# A minibinder against a bacterial glyoxalase family protein

The binder covers a stretch of β-strands and adjoining loops on a bacterial glyoxalase family protein. Acidic side chains lie toward one side of this surface and basic ones toward the other, with histidines and a tyrosine among them.

Target sequence: MKRPNPTTGLRHVALNVQDLVAAEHFYVELMGMSVEWRPDEQNVYLTSGNDNLALHVVTGEEAGVPALDHIGFFLDREDDVDDWFEFLKHHGVKMKTQPRKHRDGAKSFYCYDPSGVTVQIICHPPLVGH

Starting binder, a helical protein of 90 residues: NRPLTALTEEELDLLMILAGVMGMSEANQIKVAANRWQDGELTPKQRRAAAARMRRDAAILRAEQARDGDDPEVTRVIAFLERLAEKILQ

Folding the sequences together gives this model.
Amino acid sequence: MKRPNPTTGLRHVALNVQDLVAAEHFYVELMGMSVEWRPDEQNVYLTSGNDNLALHVVTGEEAGVPALDHIGFFLDREDDVDDWFEFLKHHGVKMKTQPRKHRDGAKSFYCYDPSGVTVQIICHPPLVGH
Amino acid sequence: NRPLTALTEEELDLLMILAGVMGMSEANQIKVAANRWQDGELTPKQRRAAAARMRRDAAILRAEQARDGDDPEVTRVIAFLERLAEKILQ
């Protein structure tokens, strides 16, 4: 089976954080990222222009919730999500989810890399303002 | 007495539906909270926080279904979240 249309790159990282204010200070004020989307008080999505860093607040003493939740590769077309799912499955990659539409309109699935890192393959709506 | 059982295969499948709809971090936080609760590792404050998260997620999904129509798989996720929140608070 041939590799599908290329991803546009590793452009998404999702982090589980205990202190959202401190994390936003680091990424926005110190690292210079901008807030792209704030759906609620527990979640914020940051960008430097062509990437997406998600900060998700974890509750309590979450020693069992790792700081890195997942990484993600972007695709330009929704149909390519299904093609990548079948390609990776054909090569014996362990699938974590089926392709499905997220409530924000993105289509994606999650799988595992050989080390157990959760990897998302995602077609996300274009960033506002190019 | 028998220890509390882990999440069933059906319940794990429902968490993966939640991950697809609301995000993997949300599903992972609920899974970790449920597993720690079953092992007796949560304080009362942590149990209340976990239940509040589950109920908030269920409420978000209910509102979206009221707006956009029901998806049977999401309906099952909502029921699961509400039952789990109730169990954790007992």

All structures and binding changes described here are computed predictions, not measurements. Each variant is compared with the parent sequence, the best design up to that point. Mutations are always in the binder.

## Val21Gln

Val21Gln, in helix 1, makes a much poorer predicted binder. The valine rests against target Arg100 while its backbone hydrogen-bonds to that of target Arg103. The variant has no reliable docking arrangement, perhaps because long, flexible glutamine fits this spot badly.

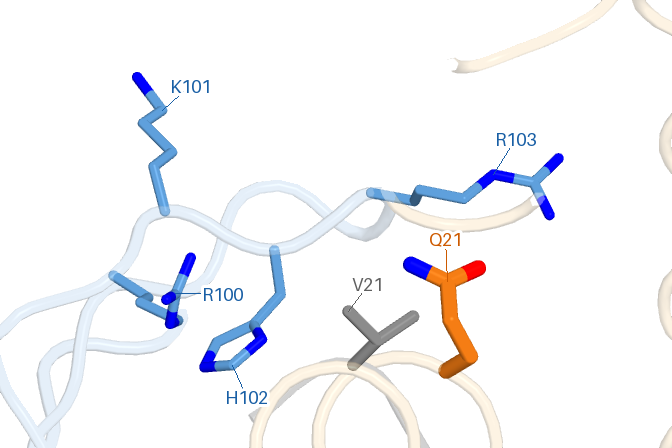
Val21Gln near target Arg100 and Arg103, with the old side chain gray, the new one orange and target residues blue. Throughout, dashed lines are the polar contacts of just the one model drawn; the text counts only contacts that most of the models share.

## Arg56Phe

With Arg56Phe in helix 3, predicted affinity falls steeply. The arginine forms a salt bridge with target Asp40 and a hydrogen bond with target Gln42. Phenylalanine can supply neither, which may explain why no convincing complex emerges.

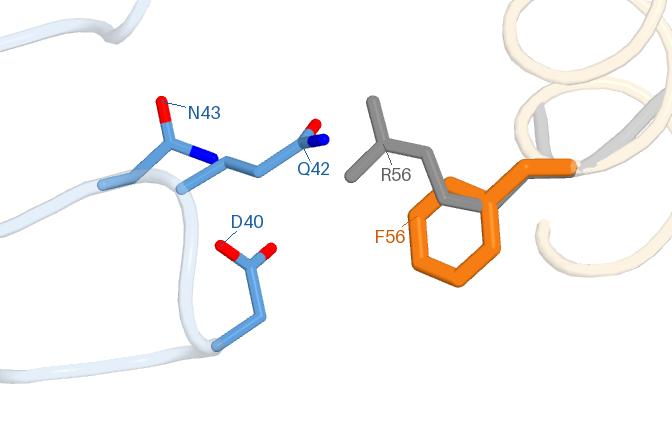
Arg56Phe, overlaid on the parent's pose, beside target Asp40 and Gln42.

## Ile17Glu and Gly23Tyr

Together, Ile17Glu and Gly23Tyr are predicted to be highly damaging. Ile17, in helix 1, only grazes target Arg100, while Gly23, in the following loop, hydrogen-bonds through its backbone to target His102. The variant's placement is uncertain. Tyrosine may crowd this close approach, but either mutation could be responsible.

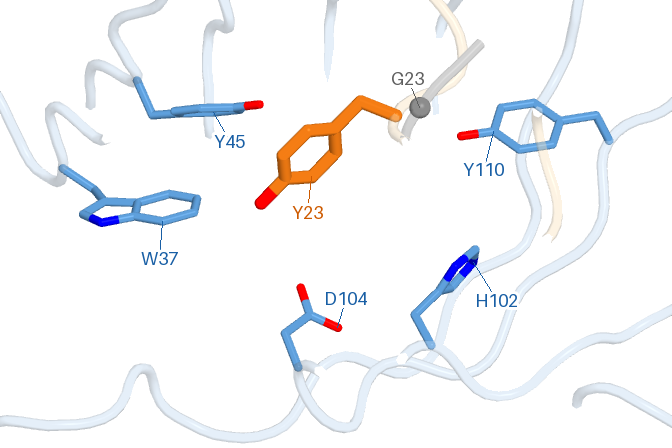
Gly23Tyr near target His102, Asp104 and Tyr110.

## Val32Ala and Glu41Lys

The combination of Val32Ala and Glu41Lys outperforms the parent sequence in silico. In helix 2, Val32 lies against target Gly64 and Val65, whereas alanine meets target Ala63. Binder Arg36 moves its hydrogen bond from the backbone of target Glu61 to that of Glu62, and packs against Glu62 and Ala63.

Loop position 41 has no lasting target contact with either side chain. Alanine may let the target loop settle closer, and lysine may complement its negative charge, but the effects cannot be separated. Both mutations are carried forward.

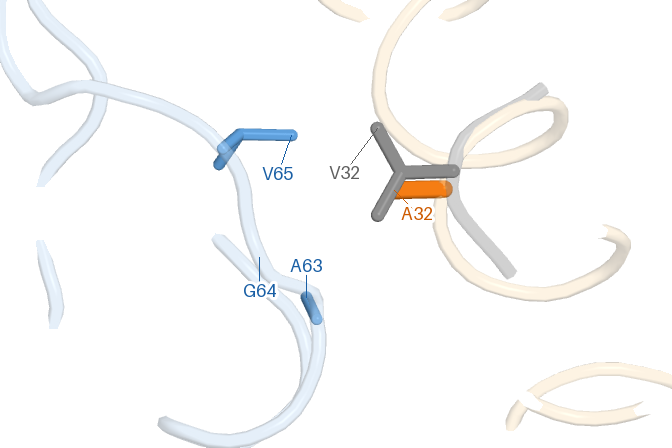
Val32Ala beside target Ala63, Gly64 and Val65.

## Met16Tyr and Ala19Val

Predicted affinity decreases sharply with Met16Tyr and Ala19Val, both in helix 1. Met16 lies on target Lys96 and Thr97, and Ala19 brushes target Thr97 and Tyr110. No dependable binding mode remains, possibly because one or both replacements are too bulky.

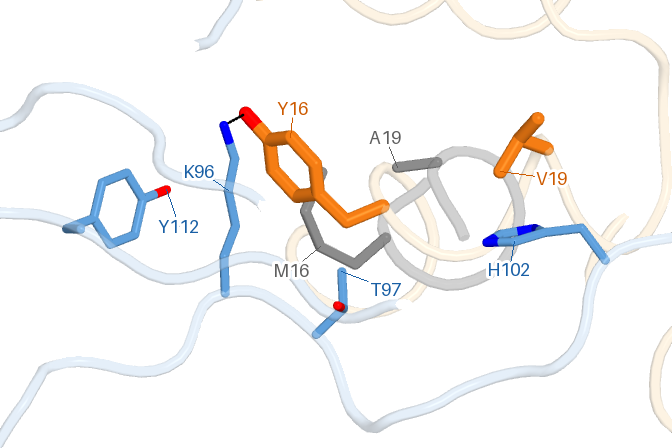
Met16Tyr and Ala19Val near target Lys96 and Thr97.

## Glu64Arg

Glu64Arg, in helix 3, underperforms badly in silico. The parent's glutamate lies against target Arg103, so the mutation would bring positive charges together. Repulsion is a plausible reason that the variant cannot be placed with confidence.

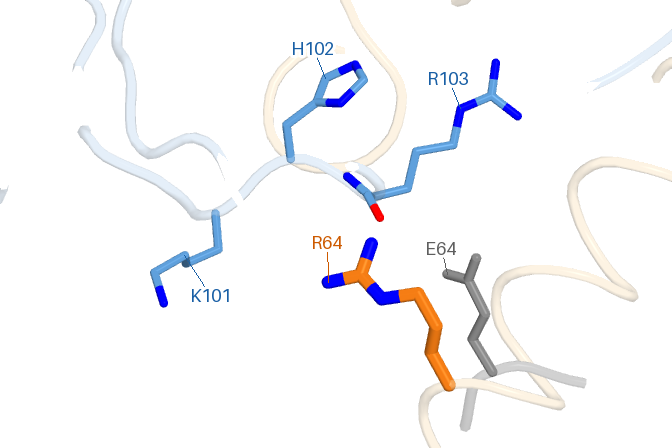
Glu64Arg beside target Arg103.

## Ile17Asp

Ile17Asp yields a far poorer predicted binder. The isoleucine makes only glancing contact with target Arg100, which does little to explain the lack of a credible complex. Aspartate is a weak helix former and may unsettle helix 1.

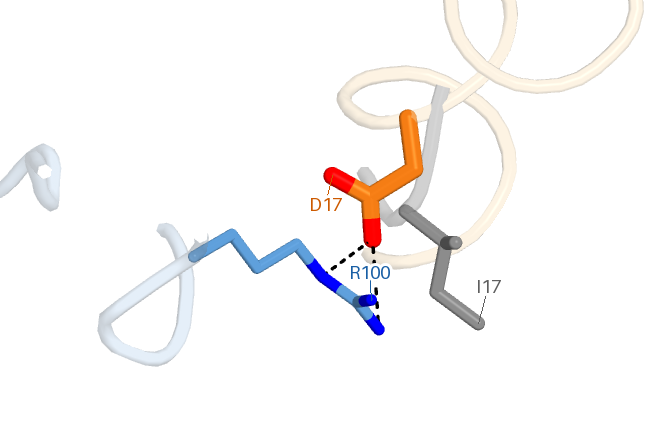
Ile17Asp near target Arg100.

## Glu64Asp

Predicted affinity rises with Glu64Asp. Where glutamate merely packs against target Arg103, aspartate forms a salt bridge, and binder Ile60 also comes to rest on that arginine. The shorter side chain seems to position the charge better, although binder Gln46 loses its contact with target Glu62 and binder Arg53 its hydrogen bond to target Val57. Asp64 joins the parent sequence.

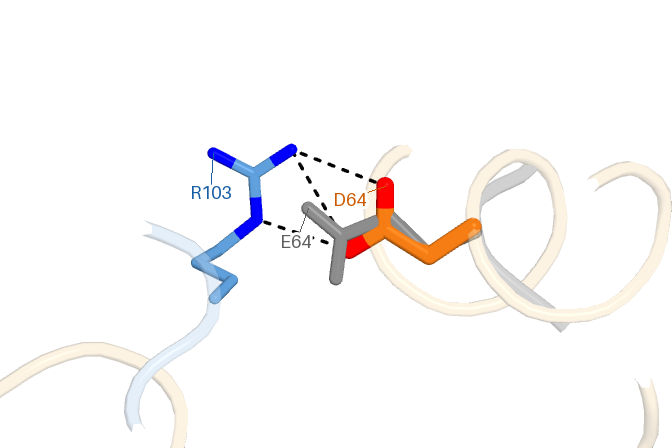
Glu64Asp beside target Arg103.

## Ile17Asp and Ser25Gly

Pairing Ile17Asp with Ser25Gly is predicted to be very damaging. Ser25, in helix 2, hydrogen-bonds to target Asn16, lies against target His56 and bonds through its backbone to target Asp69. Glycine retains only faint contact with the last two, and position 17 loosens its packing on target Arg100.

The binder shifts, and its Met22 loses a backbone hydrogen bond to target His102. Since Ile17Asp is already unfavorable alone, the cost of removing serine is unclear.

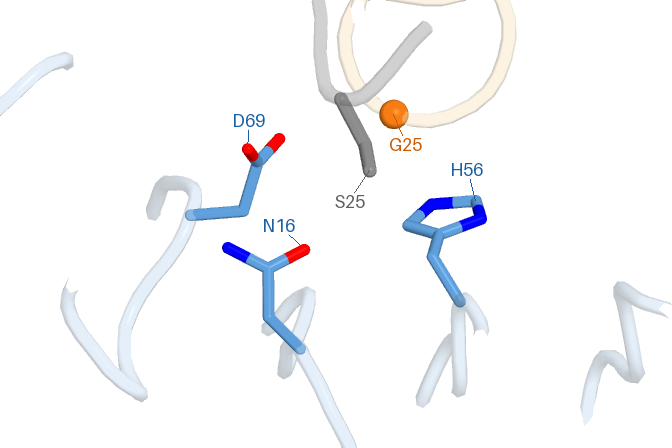
Ser25Gly near target Asn16, His56 and Asp69.

## Gly20Pro

Gly20Pro causes a large fall in predicted affinity, with no trustworthy pose. The glycine, in helix 1, skims target Arg100, Lys101 and His102. Proline adds bulk and lacks the amide hydrogen used in helical bonding, so it may both crowd the target and distort the helix.

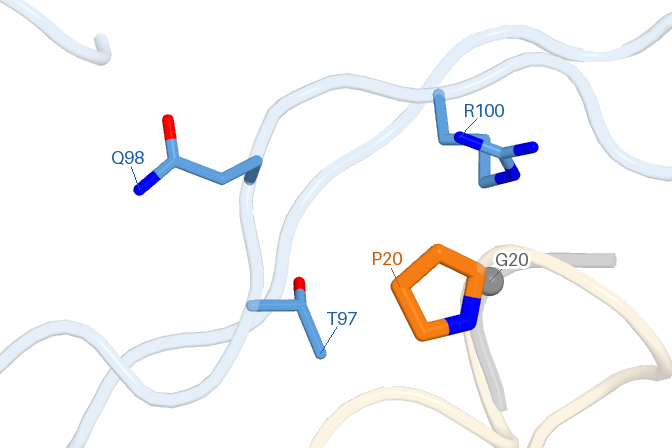
Gly20Pro, overlaid on the parent's pose, near target Thr97, Gln98 and Arg100.

## Val21Thr

Val21Thr is predicted to be tolerated, with little change. Threonine keeps the backbone hydrogen bond to target Arg103 but loses valine's packing on target Arg100 and Arg103, while binder Arg53 gains a hydrogen bond to target Gln42. Set beside the glutamine result, this suggests that a compact, branched shape matters more than hydrophobicity. The parent keeps valine.

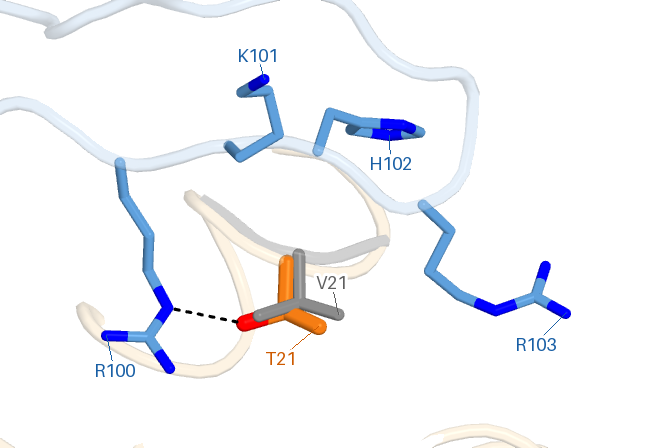
Val21Thr beside target Arg100 and Arg103.

## Gln29Ile

Predicted affinity is essentially unchanged by Gln29Ile in helix 2. Isoleucine preserves packing on target Val58 but gives up glutamine's hydrogen bonds to the backbone of target Val57 and Thr59. New hydrogen bonds, from binder Met24 to target Tyr110 and binder Arg53 to target Val57, may compensate. The mutation is not kept.

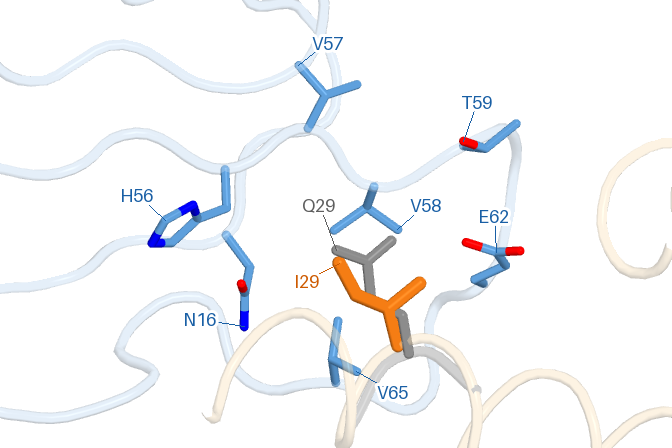
Gln29Ile near target Val57, Val58 and Thr59.

## Met24Tyr

The Met24Tyr variant is a much poorer predicted binder. At the start of helix 2, methionine fits against target Lys96 and Tyr110. A rigid ring probably cannot follow the same contour, and no well-defined complex results.

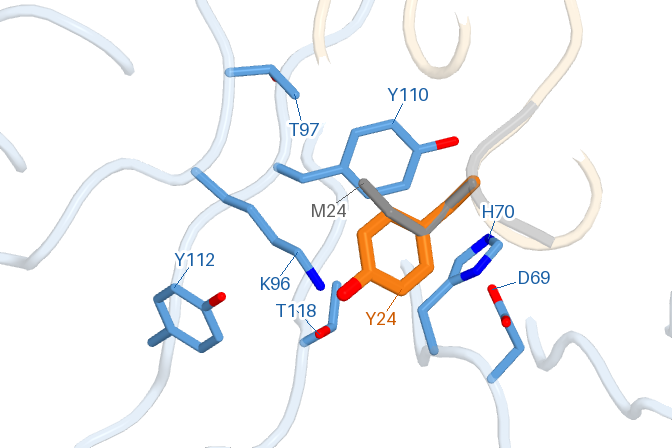
Met24Tyr, overlaid on the parent's pose, near target Lys96 and Tyr110.

## Ile17Gln and Met24Phe

Combining Ile17Gln with Met24Phe sharply decreases predicted affinity and leaves the docking unresolved. In the parent, Ile17 lies on target Arg100 and Met24 on target Lys96 and Tyr110. Added polarity at the first site or a ring at the second could be the cause.

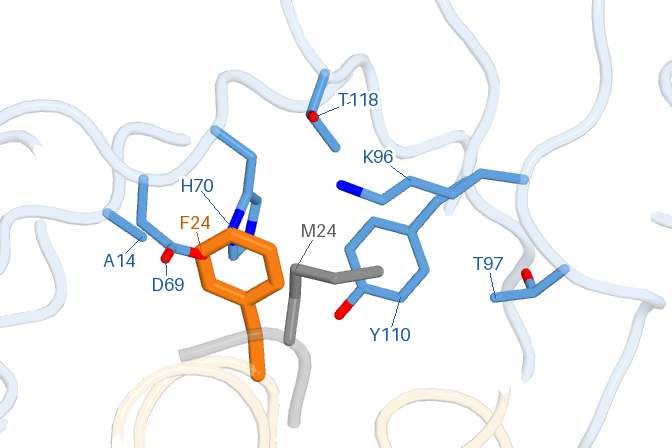
Met24Phe, overlaid on the parent's pose, among target Lys96, Tyr110 and Thr118.

## Gln29Arg

Gln29Arg is predicted to be advantageous. Arginine keeps glutamine's packing on target Val58 and its hydrogen bond to the backbone of Val57. It drops the bond to target Thr59 but gains one to Asn43, and lies against target His56 and Glu62. Its reach and positive charge appear to suit this acidic side of the site.

Binder Met24 also gains packing on target Thr118 and a backbone hydrogen bond to Tyr110, while binder Ala32 meets target Glu62. Arg29 is carried forward.

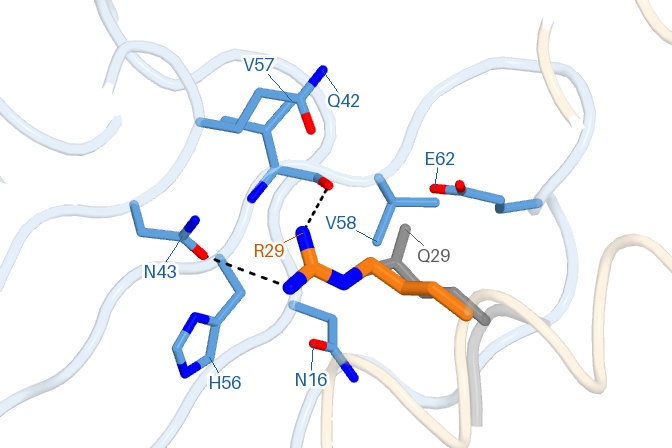
Gln29Arg among target Asn43, His56, Val57, Val58 and Glu62.

## Gly20Ser

Gly20Ser underperforms by a wide margin in silico. Serine presses on target Arg100, which glycine only skims, while binder Met24, Arg29 and Ala33 lose packing on target Thr118, Glu62 and Glu61, respectively. Even a small side chain here may disturb how the binder sits.

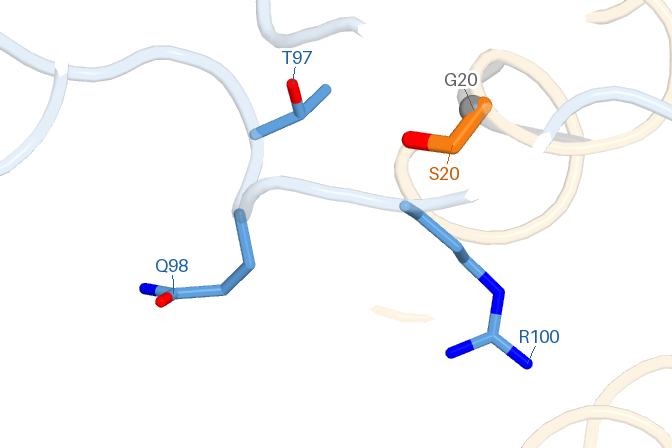
Gly20Ser near target Thr97, Gln98 and Arg100.

## Asp64Gln

Predicted affinity falls markedly with Asp64Gln. Neutral glutamine still touches target Arg103 but cannot form aspartate's salt bridge, and binder Val21 loses its packing on that arginine. The results at position 64 together point to a preference for negative charge.

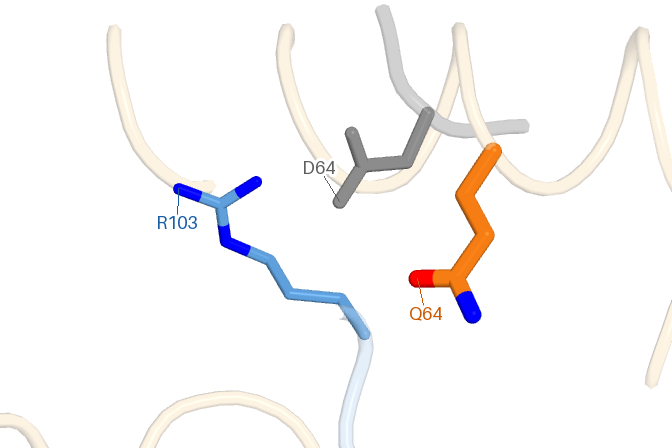
Asp64Gln beside target Arg103.

## Met24Phe

On its own, Met24Phe is predicted to be severely damaging. Methionine now nestles against target Lys96, Tyr110 and Thr118, whereas the variant has no reliable placement. Phenylalanine lacks tyrosine's hydroxyl yet also fares badly, suggesting that the ring itself is the obstacle.

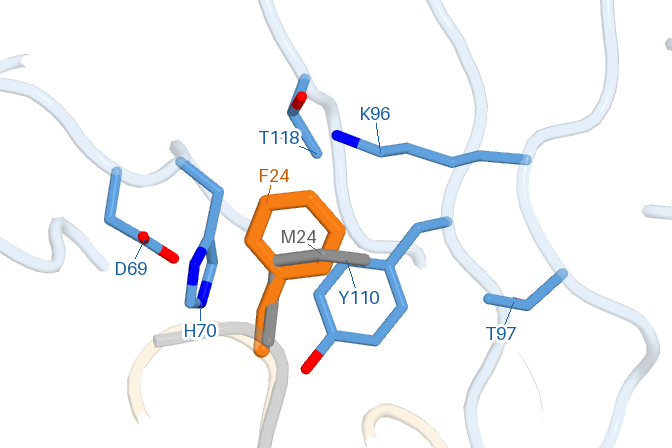
Met24Phe, overlaid on the parent's pose, near target Lys96, Tyr110 and Thr118.

## Ala32Gly

Ala32Gly gives a far poorer predicted binder. Alanine's packing on target Glu62 dwindles to a light touch, and binder Ser25 loses its hydrogen bonds to target Asn16 and Asp69. Glycine may both leave a gap and make helix 2 too flexible.

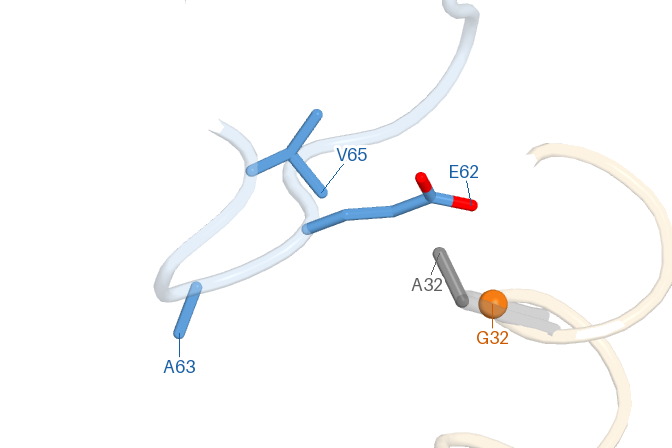
Ala32Gly near target Glu62, Ala63 and Val65.

## The resulting design

The best design carries Gln29Arg, Val32Ala, Glu41Lys and Glu64Asp. It is a much better predicted binder than the starting sequence, and its interface is modelled with confidence.

Final sequence: NRPLTALTEEELDLLMILAGVMGMSEANRIKAAANRWQDGKLTPKQRRAAAARMRRDAAILRADQARDGDDPEVTRVIAFLERLAEKILQ

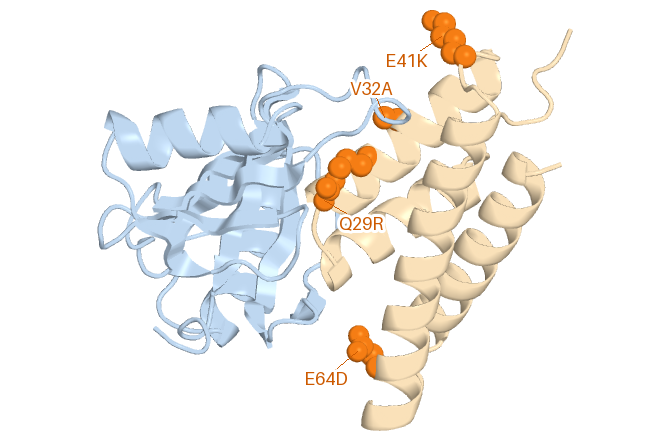
The whole final complex, with the target pale blue, the binder pale orange and the mutated side chains as orange spheres.

## What this target wants from a binder

The predictions favor matching charge on both sides of the site. On the basic side, binder Asp64 pairs with target Arg103, and binder Asp71 and Glu73 with target Arg100. On the acidic side, binder Arg56 pairs with target Asp40 and binder Arg53 with target Glu62, while binder Arg29 reaches across target Asn43, His56 and Val58.

Between them, the predictions favor a close fit, with glycine at binder position 20, valine or threonine at 21 and flexible methionine at 24. Alanine suits position 32, though its gain came together with Lys41. Binder Met16, Ile17, Ala19, Gly23 and Ser25 are best left in place, although only Ile17 was changed alone.

The choices predicted to be unfavorable are aromatic rings at binder positions 24 and 56, aspartate at 17, serine or proline at 20, glutamine at 21, glycine at 32, and a neutral or positive side chain at 64.